# Changing a Nanobody's Interface with a DUF86 Protein

The target was a DUF86 domain-containing protein from Methanothermobacter, possibly a single domain of it. The site spanned two stretches of helix and loop, one bearing mixed charges and the other aromatic residues among aspartates.

Target sequence: MYSKRMQRHVQRIGYNVNRFQGNLLLLKGGRDPQELRREFMDIERSLNEVFRDISGEVPDPGLGDIHSLIVKAAGTYLGAIREFMRFYDDWDDDHFVHSGLMINEANELLNRAAAMFNGP

Starting nanobody sequence: QVQLVESGGGLVQPGGSLRLSCAASGFTFSDHALTWVRQAPGKGPEWIAVILKKGIDIRTDSTKGRFTISRDNAKNTLYLQMTSLKPEDTALYYCAKKEGDREPGEYPYRGPGTQVTVSS

Folding the sequences together gives this model.
Amino acid sequence: MYSKRMQRHVQRIGYNVNRFQGNLLLLKGGRDPQELRREFMDIERSLNEVFRDISGEVPDPGLGDIHSLIVKAAGTYLGAIREFMRFYDDWDDDHFVHSGLMINEANELLNRAAAMFNGP
Amino acid sequence: QVQLVESGGGLVQPGGSLRLSCAASGFTFSDHALTWVRQAPGKGPEWIAVILKKGIDIRTDSTKGRFTISRDNAKNTLYLQMTSLKPEDTALYYCAKKEGDREPGEYPYRGPGTQVTVSS
């Protein structure tokens, strides 16, 4: 059932975004980035899997616009993690700012999808 | 020409304090993360602390909060404030540009170092 599968996929997004933000707080608090790198890599892999699973879903009739927003949100979350991961190439914490802006954008896309699903 | 020159080392009694300086030239100081590394006799190099361009500081557990890294971008200078010094802190201390995941001994742009000796 499409709606239940998509609900599970969105929960997988939320789980991984919470993991990301929690580990980013540890890093901003001075935790050694080498200790956190494997966890960030696992988050990226998990979000890539969720993005692929969401993109492979065929929406039920009438849910095409909602589905497009969720696909775009998932891709934007994945892009945000990948932007953050560039920090490991150059140790430039501008990547933290750019990643955060992308997270905010993805959150807005999911909020729009939820409003369309629940509201008139 | 990239140059990094350390100063402020010396002989100090256990429990004492020292402030190390690293004067930088030949690159845009404010665009780079900077690091302090130490090498004790008979040991490999050990990174101590990193300061990111936006001021996030990262320290190893080995200092247990006794060392503080800071930067003054107007003076192109990196600092290491050391307190509660112990004999095991005896080492050559040098600064470097932080470059990706390089090991401490692999930094191509580092200073010659300043000796810190903690002894009665």

Residues are numbered sequentially along each chain, not by an antibody scheme, and CDR1 to CDR3 are the binder's recognition loops. Every structure and binding effect described here was computed, not measured.

## 1. Ile58Leu + Gly100His

In the starting design, the first running best, binder Ile58 (CDR2) rested against target Gly30 and Pro33, while Gly100 (CDR3) made a backbone hydrogen bond to target Trp91. The variant's predicted affinity decreased sharply. No reliable pose emerged to show which change was responsible.

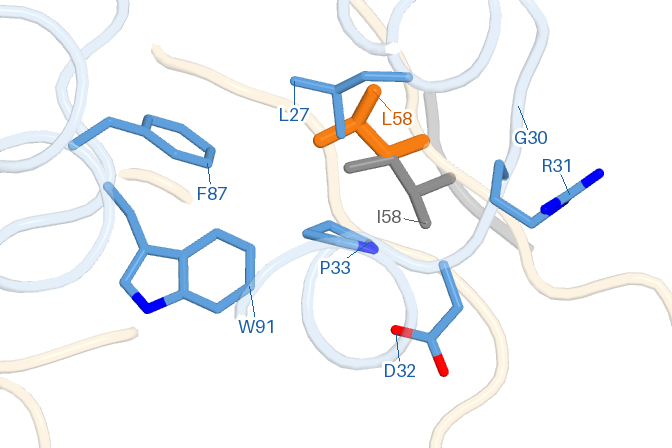
Ile58Leu is shown with the old side chain gray, the new one orange, and target residues, including Gly30 and Pro33, blue. Here and below, any dashes link polar atoms that lie close in one sampled model; the description keeps to bonds found in a majority of the models.

## 2. Asp57His + Ile58His

In CDR2, Asp57 grazed target Gly30, and Ile58 lay against Gly30 and Pro33. Relative to the running best, the pair made the predicted interaction weaker. The histidines could not be placed with confidence, leaving the cause open.

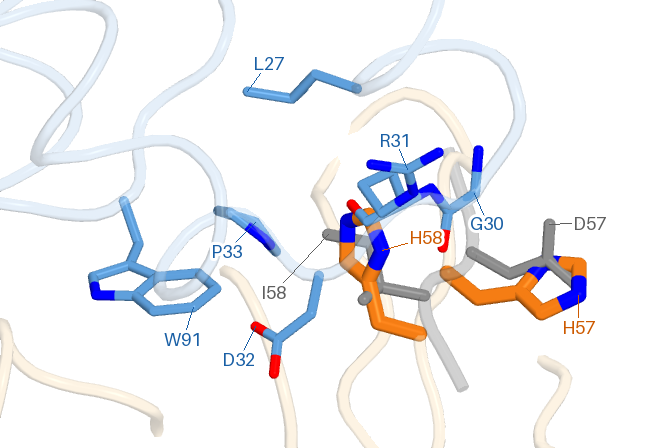
Asp57His + Ile58His appears near target Gly30, Asp32 and Pro33.

## 3. Ala33Glu + Lys54His + Lys98Val

Binder Ala33 (CDR1) brushed target Trp91, and Lys98 (CDR3) packed against it. Lys54 (CDR2) touched target Val97, made a backbone hydrogen bond to Asp93 and formed a salt bridge with Asp94. Predicted binding worsened greatly, with no dependable pose. A glutamate near this acidic stretch may have been unfavorable, but its effect was not isolated.

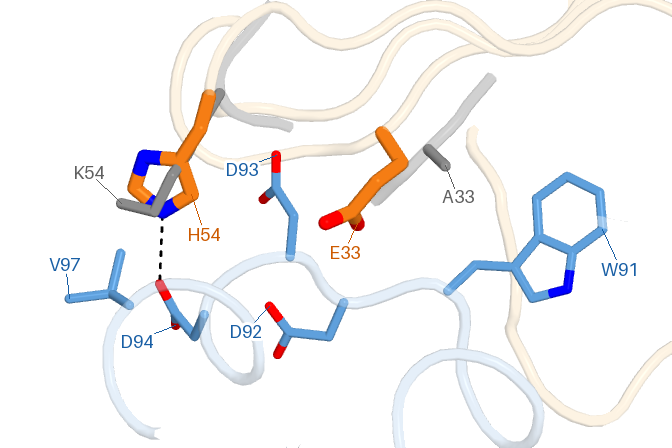
Ala33Glu + Lys54His appears with target Trp91, Asp93 and Asp94.

## 4. Lys54Ile

This change removed the binder lysine paired with target Asp94. The prediction classed it as strongly affinity-reducing. No convincing complex formed, plausibly because a hydrophobic side chain offers aspartates neither charge nor hydrogen bonds.

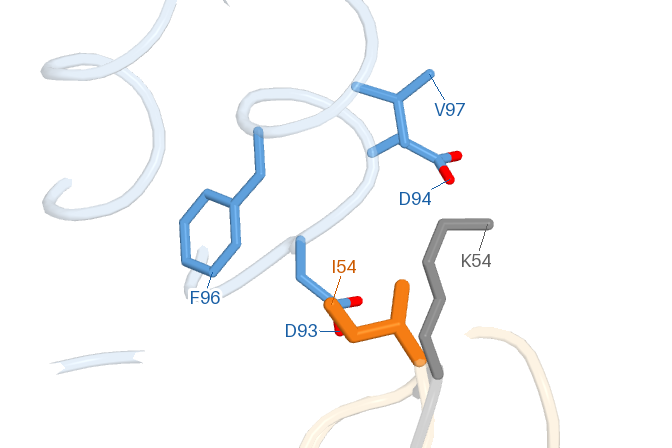
Lys54Ile is laid onto the earlier pose beside target Asp93, Asp94 and Val97.

## 5. Ile56Gln

Ile56 in CDR2 leaned on target Lys28 and Phe96. Glutamine produced much weaker predicted binding, and its contacts were uncertain. The starting arrangement may have relied on nonpolar packing here.

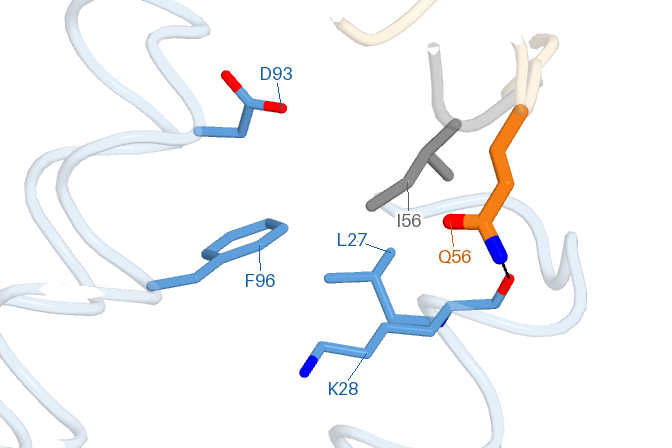
Ile56Gln is drawn near target Lys28, Asp93 and Phe96.

## 6. Ala33Phe + Val50Trp + Leu52Arg

Binder Ala33 lightly touched target Trp91. In CDR2, Val50 packed against that ring, and Leu52 nestled among target Phe87, Trp91, Asp93 and Phe96. The variant was predicted to engage far less tightly than the running best. Its placement was unresolved, but three larger side chains may have crowded the target's tryptophan.

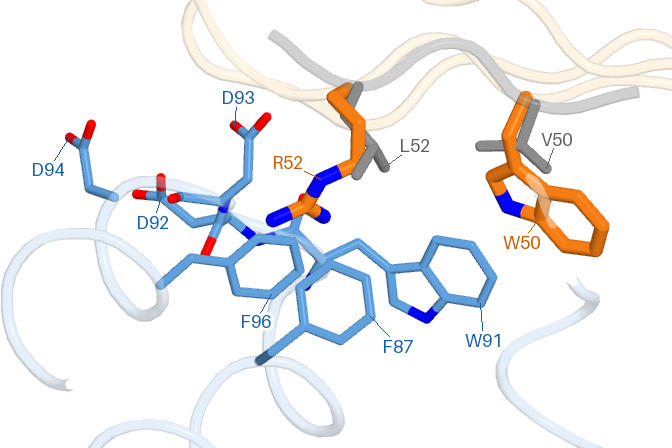
Val50Trp + Leu52Arg is overlaid on the earlier pose near target Phe87, Trp91 and Phe96.

## 7. Ile58Val + Gly100Leu

These changes shortened the isoleucine beside target Pro33 and replaced the glycine bonded to target Trp91. Computed affinity fell steeply, and no trustworthy pose remained. Glycine allows close approaches and unusual backbone angles, which leucine may have prevented, although the valine could also have contributed.

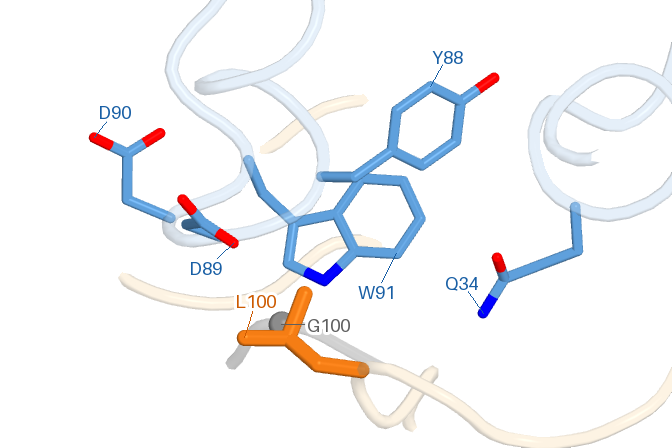
Gly100Leu appears with target Gln34, Asp89 and Trp91.

## 8. Val50Tyr + Lys54Asn + Asp101Asn

Binder Val50 met target Trp91, and Lys54 paired with target Asp94. Asp101 (CDR3) hydrogen-bonded to target Gln34 and formed a salt bridge with Arg37. The changes made the modelled interaction weaker than the running best's. The new contacts were unclear, though removing two paired charges was a plausible cause.

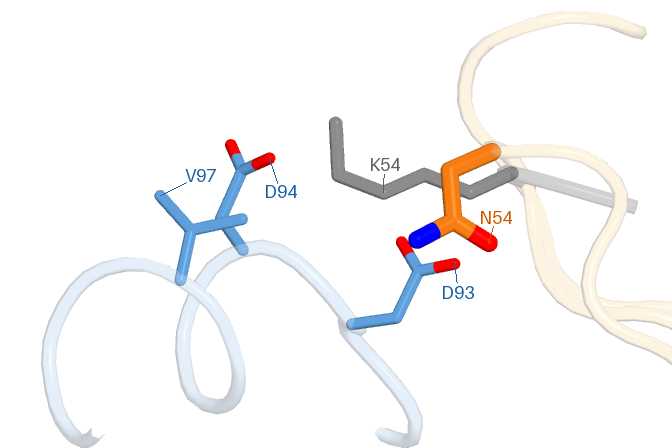
Lys54Asn is shown beside target Asp93, Asp94 and Val97.

## 9. Leu52Val + Lys53Ala

Binder Leu52 sat among the target's aromatic rings, and its neighbor Lys53 formed salt bridges with target Asp92 and Asp94. Predicted binding worsened markedly, without a credible pose. Lost packing, lost charge pairing or both could have been responsible.

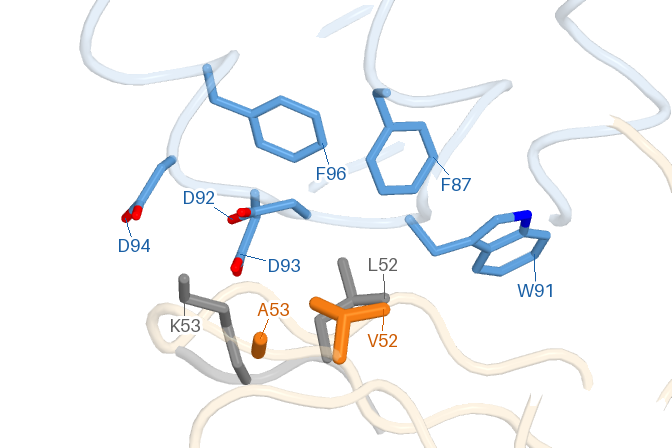
Leu52Val + Lys53Ala is superimposed on the earlier pose with target Phe87, Trp91, Asp92 and Asp94.

## 10. Lys54Asn + Gly100Glu + Asp101Pro

The three original binder residues bonded to target Asp94, Trp91 and Arg37, respectively. The variant was computed to be strongly affinity-reducing. Its geometry was uncertain, but it lacked two salt-bridging side chains, and proline may have distorted CDR3.

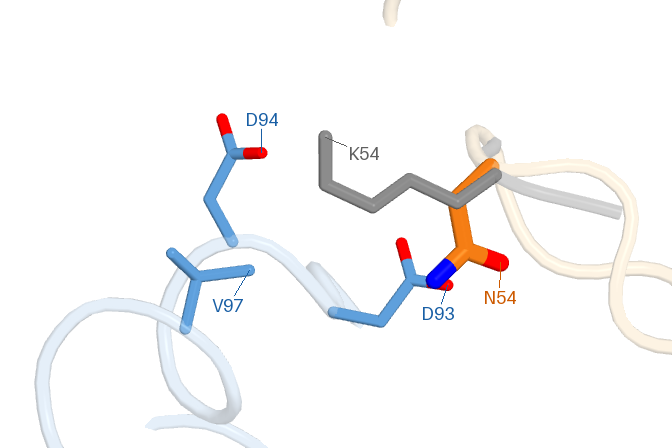
Lys54Asn is laid onto the earlier pose near target Asp93, Asp94 and Val97.

## 11. Lys54Asn

Here the lysine facing target Asp93 and Asp94 was replaced alone. The change produced far weaker predicted binding and no reliable pose. Since both isoleucine and asparagine fared poorly, the starting design probably depended on this lysine's charge or reach.

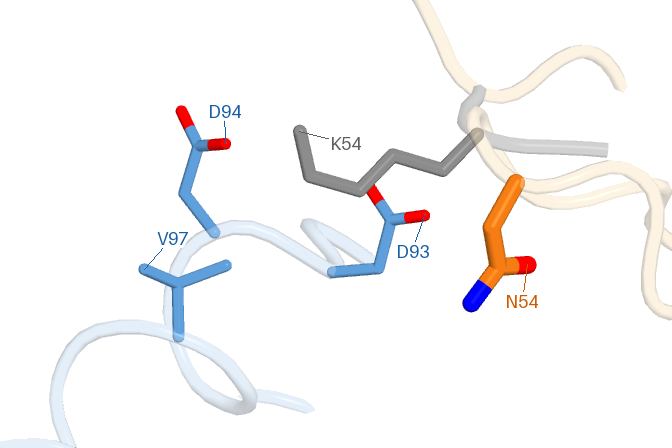
Lys54Asn appears alongside target Asp93, Asp94 and Val97.

## 12. Lys98Met + Asp101Glu + Arg102Val

In CDR3, Lys98 lay against target Trp91, Asp101 bonded to target Gln34 and Arg37, and Arg102 had no lasting contact. This variant was predicted to engage more tightly than the running best, and replaced it.

Met98 kept the contact with target Trp91, Glu101 packed and paired with target Arg37 despite the like charge of nearby Asp89, and Val102 grazed target Gln34. The pose shifted: binder Ala33 and Trp47 gained packing against target Trp91 and Pro33, respectively, and Glu103 gained a backbone hydrogen bond to target Gln34. Binder Val50 left target Trp91, Leu52 left Phe96, and Lys53 lost its bridge to Asp94. Uncharged methionine may have suited the tryptophan better, and glutamate offered extra reach, but no change was tested alone.

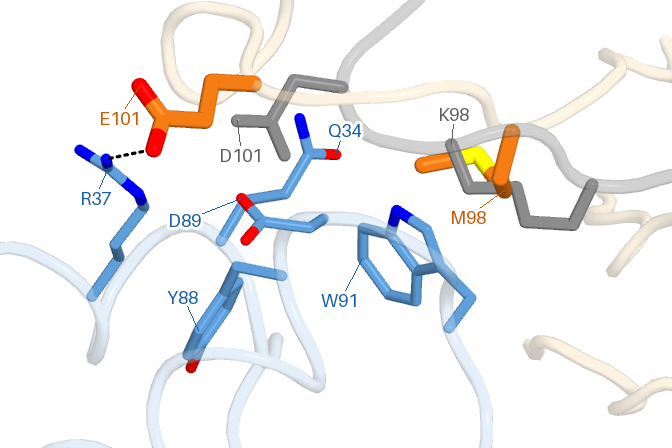
Lys98Met + Asp101Glu is shown with target Gln34, Arg37, Asp89 and Trp91.

## 13. Arg59Thr + Pro104Tyr + Tyr107Phe

In the new running best, Arg59 (CDR2) skimmed target Gly30. In CDR3, Pro104 rested on target Gln34 and Glu35, and Tyr107 hydrogen-bonded to Gln34. The variant's predicted affinity decreased.

Thr59 still skimmed target Gly30, and Tyr104 touched target Gln34 and bonded to Asp32. Binder Ile58 and Gly100 gained contacts with target Gly30 and Asp89, respectively. However, binder positions 103 and 107 lost their hydrogen bonds to target Gln34, which may have outweighed those gains.

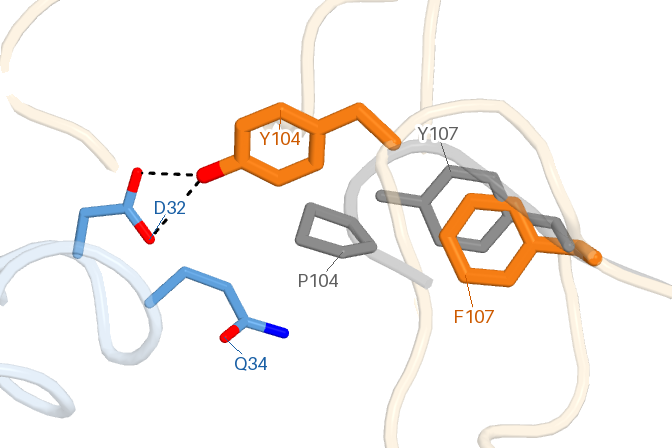
Pro104Tyr + Tyr107Phe appears near target Asp32 and Gln34, with the old binder laid onto the new pose.

## 14. Val50Pro

Binder Val50 no longer touched the target consistently. Relative to the running best, proline made the predicted interaction much weaker, with no settled pose. Lost contacts could not explain this, but proline lacks a backbone amide hydrogen and may have disturbed the strand supporting CDR2.

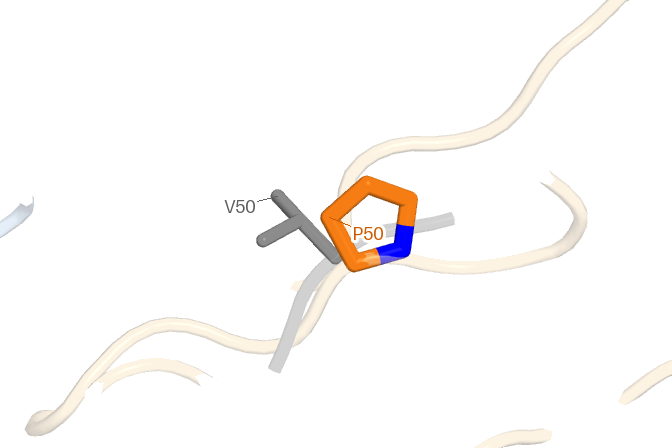
Val50Pro is shown with no target residue close enough to draw.

## 15. Lys54His + Ile56Asn

Binder Lys54 still paired with target Asp94, while Ile56 now lay against target Asp93. Predicted binding improved, and both changes were carried forward.

His54 hydrogen-bonded to target Asp92 and Asp94, and Asn56 to Asp93. Binder Gly100 gained a bond to the backbone of target Asp89, and Val102 settled against target Gln34. The shifted pose may explain why an amide was now accepted at position 56: it faced an aspartate, whereas the earlier glutamine had replaced packing against a phenylalanine. The two changes' contributions could not be separated.

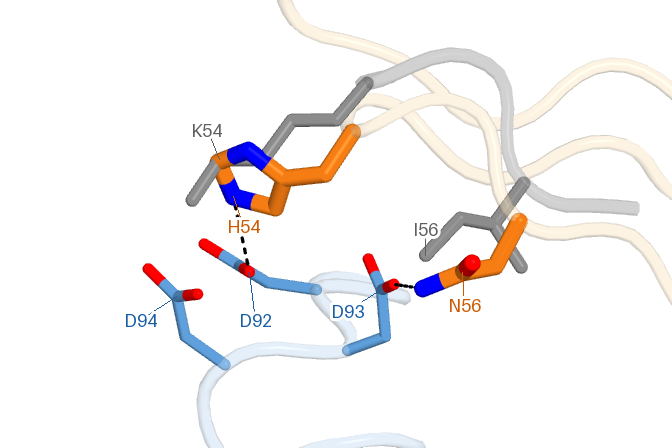
Lys54His + Ile56Asn is drawn with target Asp92, Asp93 and Asp94.

## 16. Tyr107Val

Binder Tyr107 now only brushed target Asp32 and Gln34. The prediction classed valine as strongly affinity-reducing and gave no dependable pose. Such light contacts hardly explained the loss, so the tyrosine may also have supported CDR3's shape.

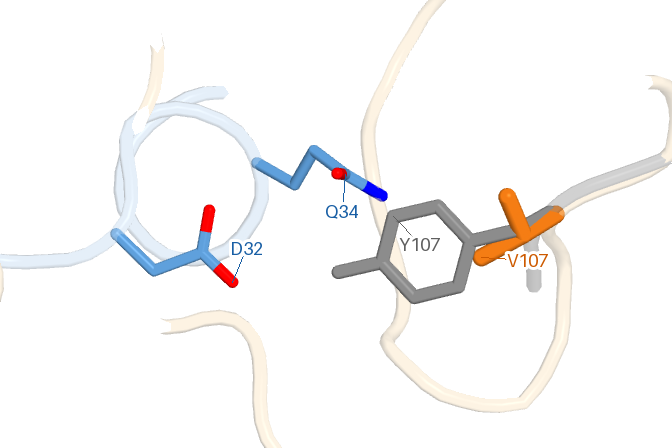
Tyr107Val is overlaid on the earlier pose beside target Asp32 and Gln34.

## 17. His54Ser

Binder His54 hydrogen-bonded to target Asp92 and Asp94. Serine produced tighter predicted binding and was kept. It bonded to target Asp93 instead, while binder Gly100 lost its bond to target Asp89. The contacts alone did not explain the gain. With the pose shifted and binder Asn56 present, a small hydroxyl may have fitted where the starting design had favored lysine.

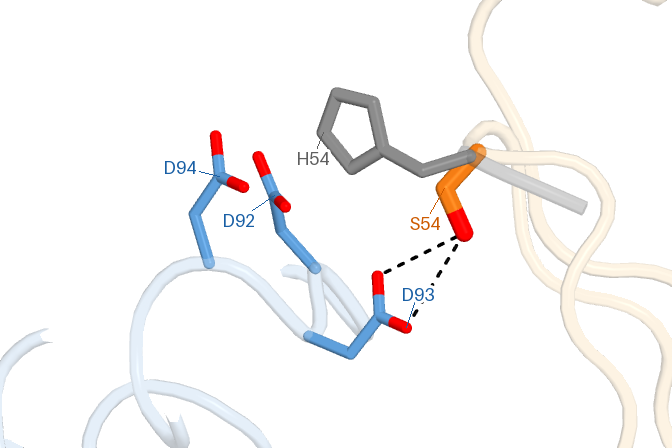
His54Ser appears beside target Asp92, Asp93 and Asp94.

## The resulting design

The best design carried Lys54Ser + Ile56Asn + Lys98Met + Asp101Glu + Arg102Val. Its predicted binding was far better than the starting design's, and its interface was modelled with confidence.

Final sequence: QVQLVESGGGLVQPGGSLRLSCAASGFTFSDHALTWVRQAPGKGPEWIAVILKSGNDIRTDSTKGRFTISRDNAKNTLYLQMTSLKPEDTALYYCAKMEGEVEPGEYPYRGPGTQVTVSS

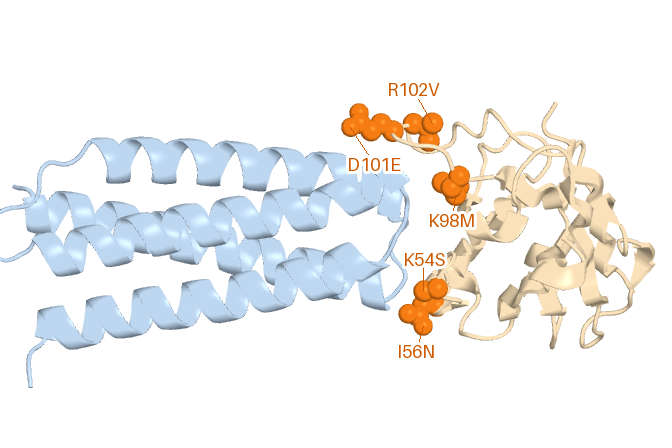
The whole final complex shows the target in pale blue, the binder in pale orange, and side chains that differ from the start as orange spheres.

## What the target wants from a binder

The predictions favored nonpolar packing at the target's aromatic residues, with binder Ala33 and Met98 against Trp91, Leu52 against Phe87, and Gly100 making a backbone hydrogen bond to Trp91. At the neighboring aspartates, they favored binder Lys53 opposite Asp92 and, in the shifted pose, small polar Ser54 and Asn56 opposite Asp93. Along the other stretch, acidic binder Glu101 and Glu103 paired with target Arg37 and Arg38, while Pro104 and the hydrogen-bonding Tyr107 met target Gln34.

The predictions disfavored proline at binder position 50, valine at 107, and combinations that enlarged Gly100, replaced Leu52 or added bulk around target Trp91. Preferences at binder positions 54 and 56 appeared to depend on context, since replacements were favored only after CDR3 had changed and the pose had moved.